Engineer: The target is a calponin-homology (CH) domain-containing protein from Euteleostomi: MLLDWCRAKTRGYEHVDIQNFSSSWSDGMAFCALVHHFFPEAFDYSQLSPQDRRRNFEVAFSAAETHAECPQLLDVEDMVRMKEPDWKCVYTYIQEFYRCLVQKGLVKTKKS

The starting design is a 93-residue minibinder: SEEEEKRAAVEEAIAVAERYLAAMEETGLSFAEVAERYPGLFRELRRAYRGAAPYLGDAKYLLKEKFEEVAKSGDPERGKRFLRLLIALLKLQ

Computed backbone of the complex, before any changes:
């Protein structure tokens, strides 16, 4: 469910094909695409590159904190250092991002 | 019962982690500085983490490594991120 939500919200974004909560997020582009989908004026997605991993994580986490009030749960240095992130950590962050969006009325939840 | 023990351990770890985070936010101190000024709170956090760690699966190994890293860091933001991640992971249990 959460994975399908991520795929739906990032459809059409260059460099992004979300298949999991680990390797698909390793270059930071998936985080950027997801955040940009909800906040397209926060940054220019077309100027990002999959090779600039540190910048991608910084841009995404900063924009999510500024615009969604989603706390930065993941250290940029940890994300850059690892070949692929821990799936529980990514899942936890995306769940928090989702929750923050619901609180701001940007995502609707089904009744009960 | 085992389920009651898990719930109690997880809830205690959340509560103590939240208290530690609040102390960091109120003082502006790093994780290590709060541990030094409030050693009782640090001991509570270590104890509560140990009680909850069996329920964190493989994440316990990453969190143990980060626990040790933030204990050496002078950067308050790294310590607060660690505590926020820990709290969020515990709440998913």
């Amino acid at each position: 469910m959460l994975l399908d939500w991520c795929r739906a919200k990032t459809r059409g974004y260059e460099h992004v094909d979300i298949q999991n909560f680990s390797s698909s997020w390793s270059d930071g582009m998936a985080f950027c695409a997801l955040v940009h989908h909800f906040f397209p004026e926060a940054f220019d997605y077309s100027q990002l590159s999959p090779q600039d991993r540190r910048r991608n994580f910084e841009v995404a986490f900063s924009a999510a904190e500024t615009h969604a009030e989603c706390p930065q749960l993941l250290d940029v240095e940890d994300m850059v250092r690892m070949k692929e992130p821990d799936w529980k950590c990514v899942y936890t962050y995306i769940q928090e991002f989702y929750r923050c969006l619901v609180q701001k009325g940007l995502v609707k939840t089904k009744k009960s | 019962s085992e389920e009651e023990e898990k719930r109690a351990a997880v809830e205690e770890a959340i509560a103590v982690a939240e208290r530690y985070l609040a102390a960091m936010e109120e003082t502006g101190l790093s994780f290590a500085e709060v541990a030094e000024r409030y050693p009782g709170l640090f001991r509570e956090l270590r104890r509560a983490y140990r009680g909850a760690a069996p329920y964190l699966g493989d994440a316990k190994y990453l969190l143990k490594e980060k626990f040790e890293e933030v204990a050496k860091s002078g950067d308050p933001e790294r310590g607060k991120r660690f505590l926020r991640l820990l709290i969020a992971l515990l709440k998913l249990q």

Where do they meet?

Analyst: Binder helix 5 lays L85 against target L74, L89 against target K88 and T92, and L92 against target Y91 and T92. Binder R81 rests on target Q72 and forms a salt bridge with D75. On helix 4, binder K66 pairs with target D75 and D78, while E69 pairs with target R81 but lies near the like-charged D78. Every structure and outcome here is computed, and none is measured.

Engineer: How does L85I change affinity for the target?

Analyst: It is predicted to lower it sharply. The binder's leucine rests on target L74, but with isoleucine there is no reliable bound arrangement. Isoleucine branches next to the backbone, so shape may matter here as well as hydrophobicity.

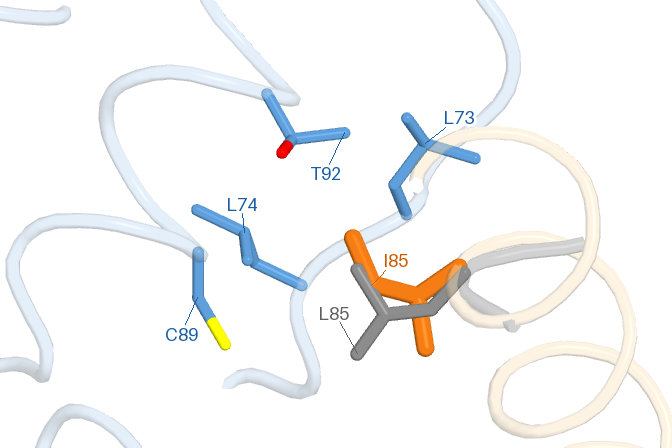
Binder L85I beside target L73, L74, C89 and T92, with the old side chain gray, the new one orange and target residues blue. Dashes in these pictures mark polar contacts in a single prediction; the text follows the consensus of the predictions, so the two can differ.

Engineer: Would L92T help or hurt the interaction?

Analyst: Help, by the prediction, making this the best design so far. Leucine lies against target Y91 and T92, whereas the smaller, more polar threonine only grazes target T92 and Q95. The lighter contact does not explain the gain.

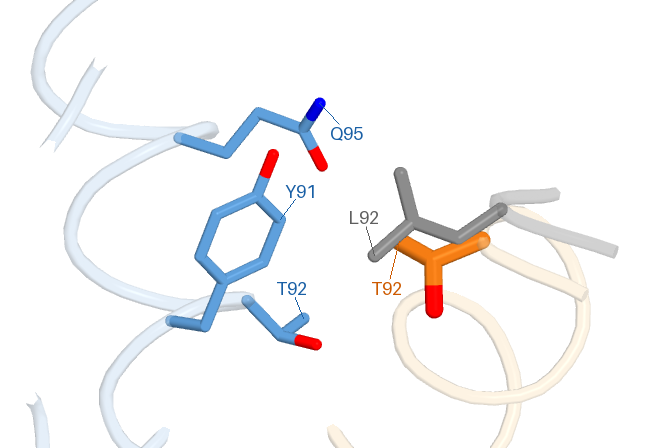
Binder L92T with target Y91, T92 and Q95.

Engineer: Should A88T bind worse than the best design so far?

Analyst: Yes, it is expected to be much worse. On helix 5, alanine just brushes target L73 and T92, and threonine presses on both. Binder A59 gains contact with target K88 but loses its backbone hydrogen bond to D86. Binder L62 leaves target D78, and binder R81 leaves target L73. The extra bulk may be nudging the partners out of register.

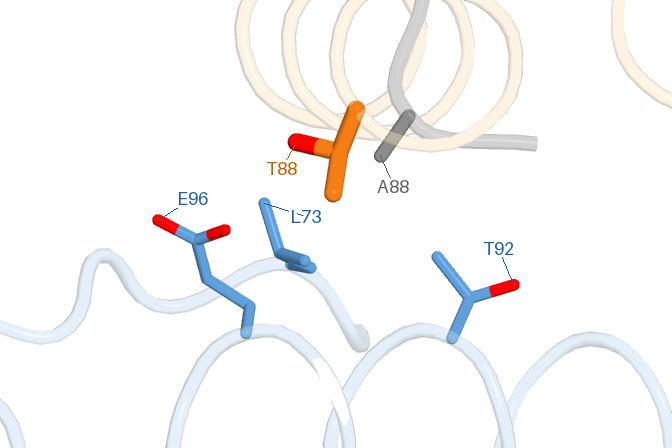
Binder A88T with target L73, T92 and E96.

Engineer: What does D58Q/L89V do to affinity?

Analyst: It probably lowers it. Binder loop position 58 only skims target D86 with either side chain. At 89, the shorter valine trades target K88 and C89 for T92. New hydrogen bonds, from binder R81 to the target Q72 backbone and from binder Q93 to target K88, evidently do not compensate. Either substitution could be responsible.

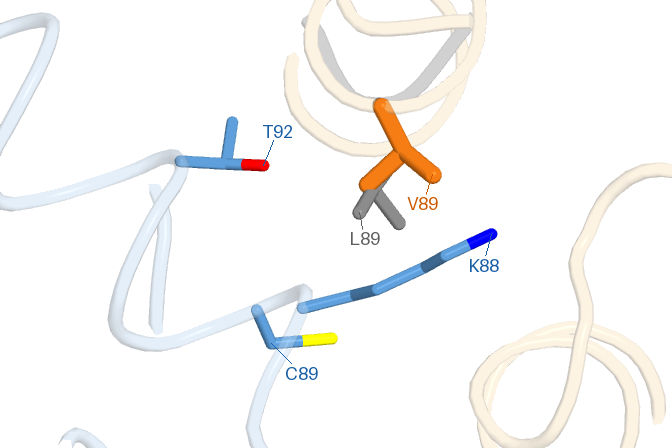
Binder L89V with target K88, C89 and T92.

Engineer: Does E69R help or hurt?

Analyst: It is predicted to help, and it joins L92T in the best design so far. Glutamate faces a like charge in target D78, while arginine forms a salt bridge with it, though it now sits near the positive target R81. Binder R78 also pairs with target E77. A positive charge seems to suit this largely acidic stretch.

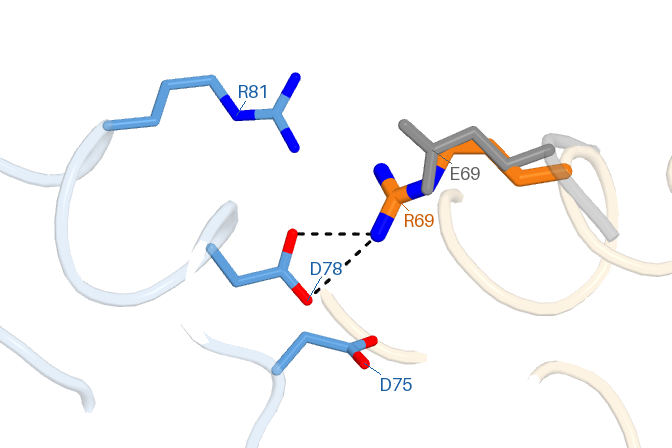
Binder E69R with target D75, D78 and R81.

Engineer: Is R69L/Q93M likely to bind worse than that design?

Analyst: Yes, worse in the prediction. Leucine cannot keep the salt bridge to target D78 and makes no lasting contact. At the binder's last residue, methionine gives up glutamine's light touch on target K88. The binder's A59 hydrogen bond to target D86 and R78 bridge to target E77 also go. Losing the charge is a plausible cause, though it is not isolated.

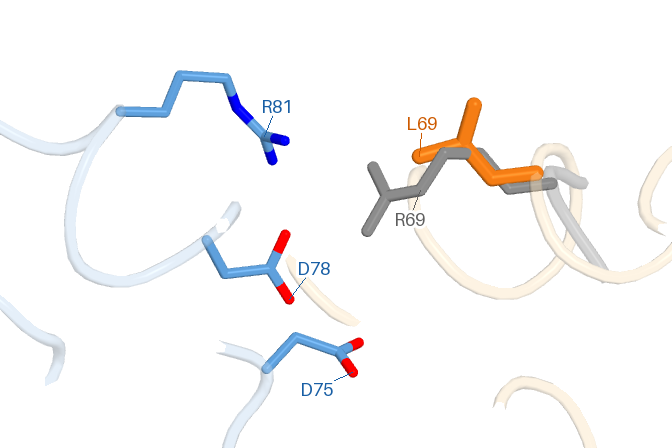
Binder R69L with target D75, D78 and R81.

Engineer: How does L62I/L85I affect affinity?

Analyst: A large drop is predicted. Binder loop residue 62 shifts from target D78 to D86, and I85 adds target C89 and T92 to the leucine's contact with L73. Binder R78 swaps target E77 for D75 and D78, while binder K66 loses D75 and A59 loses its bond to D86. More contact need not mean a better fit. L85I also fares badly alone, making it the likelier cause.

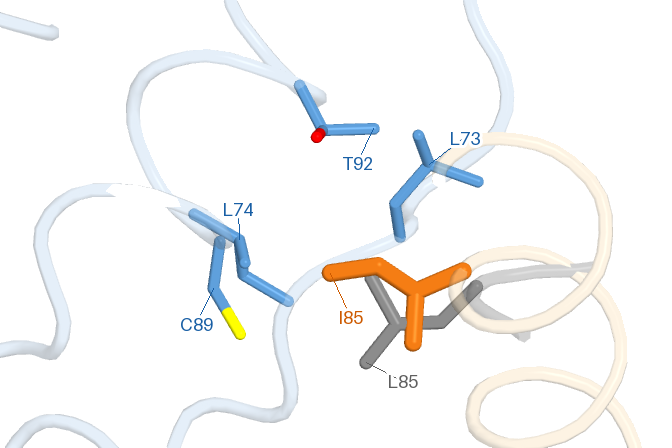
Binder L85I with target L73, L74, C89 and T92.

Engineer: Would E11R/T92L help or hurt?

Analyst: Hurt, and heavily, according to the prediction. Binder position 11, on helix 1, has no regular target contact either way. The restored leucine reaches target Y91 as well as T92, but binder L62 loses target D78 and binder R78 loses E77. The direction agrees with the earlier gain from L92T, although E11R may contribute.

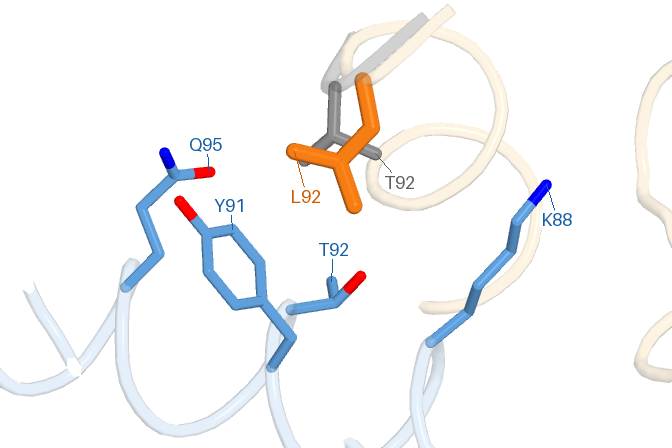
Binder T92L with target K88, Y91, T92 and Q95.

Engineer: Should we expect L62E/R84E to bind worse than the best design so far?

Analyst: Yes, far worse by the prediction. Binder L62 rests on target D78, and binder R84 on helix 5 grazes target P71 and L73. With both glutamates, no dependable complex emerges. Added negative charge near target D78 could be repelled, but the two effects cannot be separated.

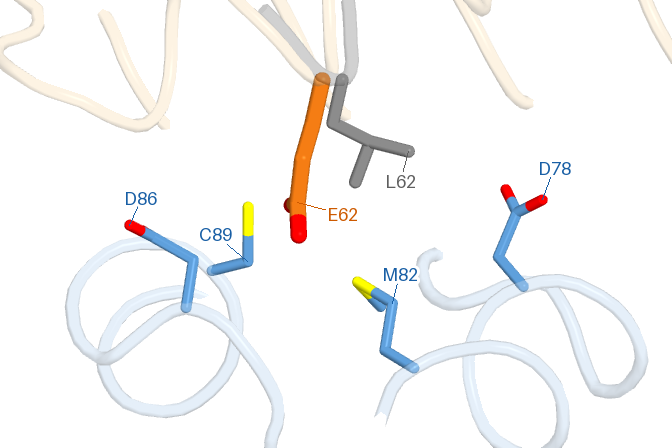
Binder L62E with target D78, M82, D86 and C89.

Engineer: How does R81S/A88Q change affinity?

Analyst: It probably lowers it a great deal. Binder R81 lies along target Q72, L73 and D75, hydrogen bonding to the Q72 backbone and pairing with D75. Serine lacks that reach and charge, while glutamine adds bulk where alanine sits near target L73 and T92. Either might explain why the binder finds no convincing placement.

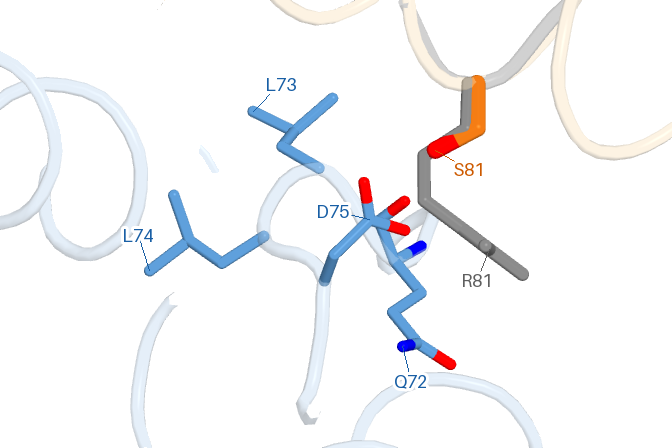
Binder R81S, laid onto the earlier design's pose, with target Q72, L73, L74 and D75.

Engineer: Is L89F a help or a hindrance?

Analyst: A hindrance, in the prediction. Leucine touches target K88, C89 and T92, but phenylalanine keeps only K88. Binder L62 moves from target D78 to D86 and C89, A59 trades its bond to target D86 for contact with K88, and K66 loses target D75. In this design, the ring seems to displace neighbouring contacts.

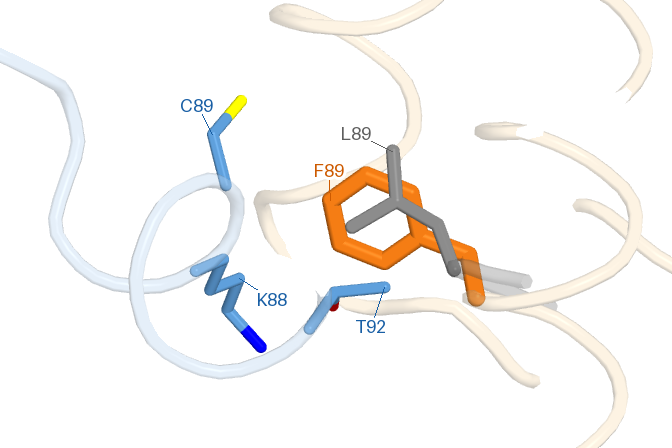
Binder L89F with target K88, C89 and T92.

Engineer: Would A35K/L63S bind worse than the best design so far?

Analyst: No, it is predicted to bind better, and both substitutions carry forward. Neither binder position, 35 on helix 2 or 63 in the loop, holds a target contact before or after. Yet binder K60 now meets target M82, and Y61 meets target L74 and D78. Meanwhile, binder L62 and R69 let go of D78, and A59 loses its bond to target D86. The loop appears to resettle, though neither substitution can be credited alone.

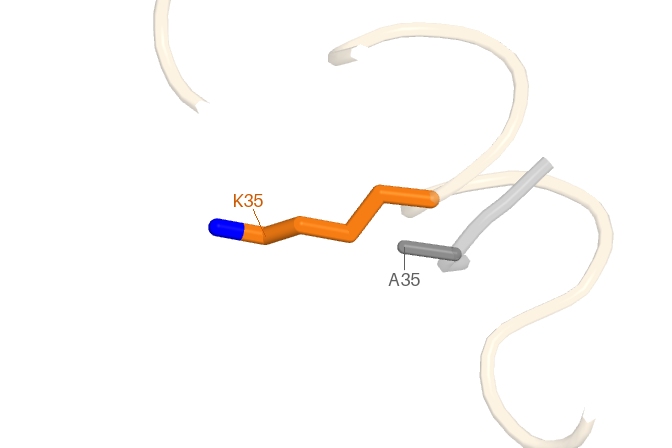
Binder A35K, with no target residue near enough to be drawn.

Engineer: What happens to affinity with L89F/T92L?

Analyst: It probably rises, and this candidate becomes the best design so far. Binder L89 only brushes target K88, C89 and T92, whereas phenylalanine settles against K88 and T92. At binder 92, a faint touch on target Q95 becomes packing against Y91, T92 and Q95. Binder D58 also gains a salt bridge to target K88. Both substitutions appear in earlier, poorer candidates, so they may need each other, the resettled loop, or both.

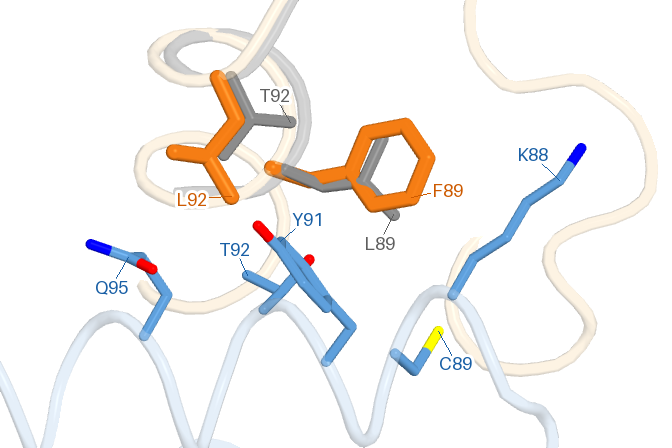
Binder L89F/T92L with target K88, C89, Y91, T92 and Q95.

Engineer: Would P76Y help or hurt?

Analyst: Neither, really, as predicted binding is about the same. This position on binder helix 5 makes no sustained target contact as proline or tyrosine, so the ring presumably has nothing to engage. The design keeps proline.

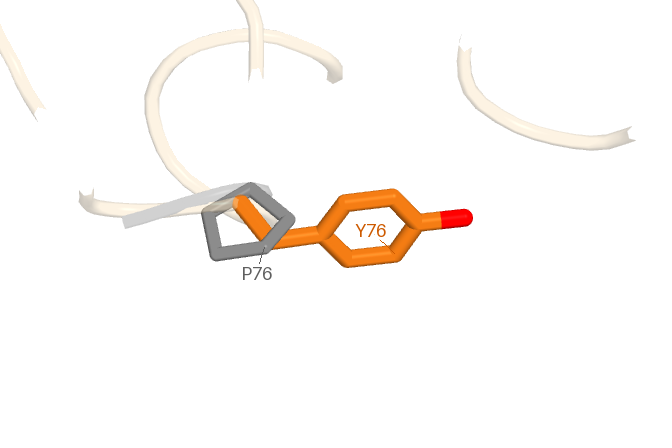
Binder P76Y, with no target residue within drawing range.

Engineer: Should Y61A/L85F bind worse than the best design so far?

Analyst: Yes, much worse, the prediction says. Binder Y61 nestles among target L74, D78, M79, M82, D86 and C89 and hydrogen bonds to the D86 backbone. Alanine merely grazes C89, and binder K60 stops packing against D86. Phenylalanine at 85 keeps leucine's partners, target L73, L74, C89 and T92. That points toward the missing tyrosine, without clearing L85F.

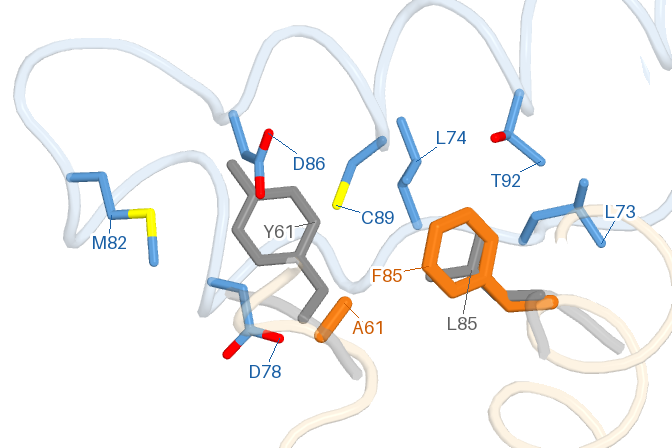
Binder Y61A/L85F with target L73, L74, D78, M82, D86, C89 and T92.

Engineer: How does D58E/A59P change affinity?

Analyst: It probably leaves it about unchanged, so neither is kept. In the binder loop, glutamate drops the salt bridge to target K88, and proline skims target D86 and C89 as alanine does. Binder K60 gains a hydrogen bond to the target E84 backbone, while F89 loses target T92. These changes may offset each other, or may matter little.

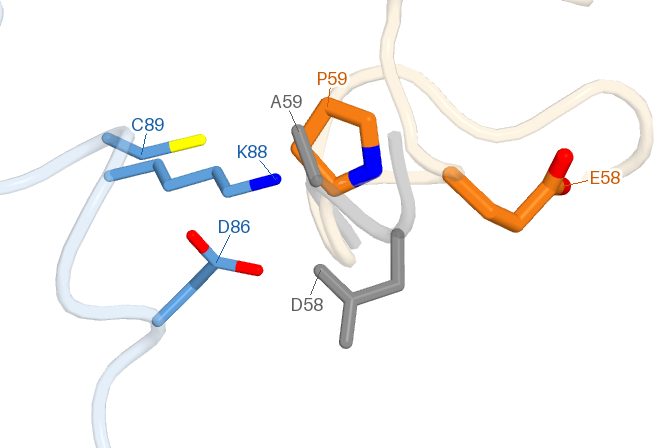
Binder D58E/A59P with target D86, K88 and C89.

Engineer: Does K60R help or hurt?

Analyst: Neither, to judge by the prediction, and lysine stays. Both of these long, positive loop residues rest on target M82 and D86 and bond to D86 through their backbone. Arginine adds a hydrogen bond to the target E84 backbone, but binder Y61 loses M82, perhaps an even trade.

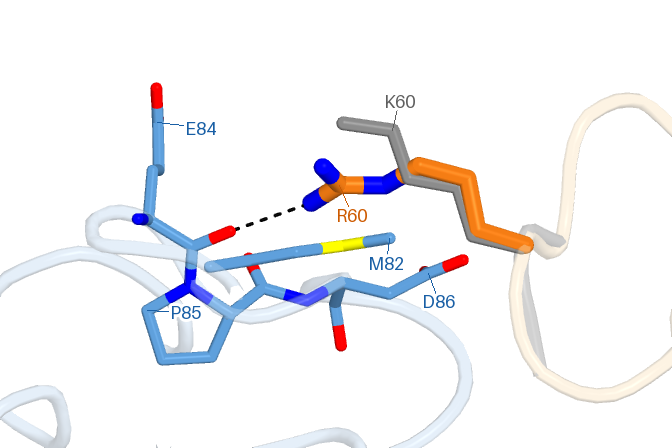
Binder K60R with target M82, E84, P85 and D86.

Engineer: Which design is best overall?

Analyst: The one with A35K/L63S/E69R/L89F, and position 92 back at leucine. Its modelled interface is confident, and it is predicted to bind far better than the start: SEEEEKRAAVEEAIAVAERYLAAMEETGLSFAEVKERYPGLFRELRRAYRGAAPYLGDAKYLSKEKFERVAKSGDPERGKRFLRLLIAFLKLQ

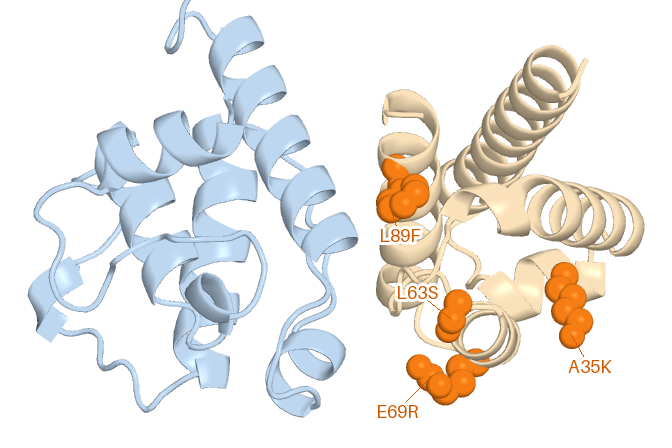
The whole final complex, with the target pale blue, the binder pale orange and side chains that differ from the start as orange spheres.

Engineer: What does this target want from a binder?

Analyst: The predictions favor a hydrophobic helix face beside an aromatic loop anchor. Binder L85 covers target L73, L74, C89 and T92, and Y61 fits among target L74, M79, M82 and their neighbours. F89 and L92 cover target K88, Y91, T92 and Q95, though they are favored only as tried together, after A35K/L63S.

Around that core, the predictions favor positive binder residues: K66 and R81 toward target D75 and D78, and lysine or arginine at 60 by target D86. Arginine also beats glutamate at binder 69, although its salt bridge does not persist.

They argue against isoleucine at binder 85, extra bulk at 88, and glutamates at 62 and 84 together. Candidates that shorten binder Y61 or R81 also fare poorly, though each carries another substitution. Extra contacts alone are no sign of better predicted binding.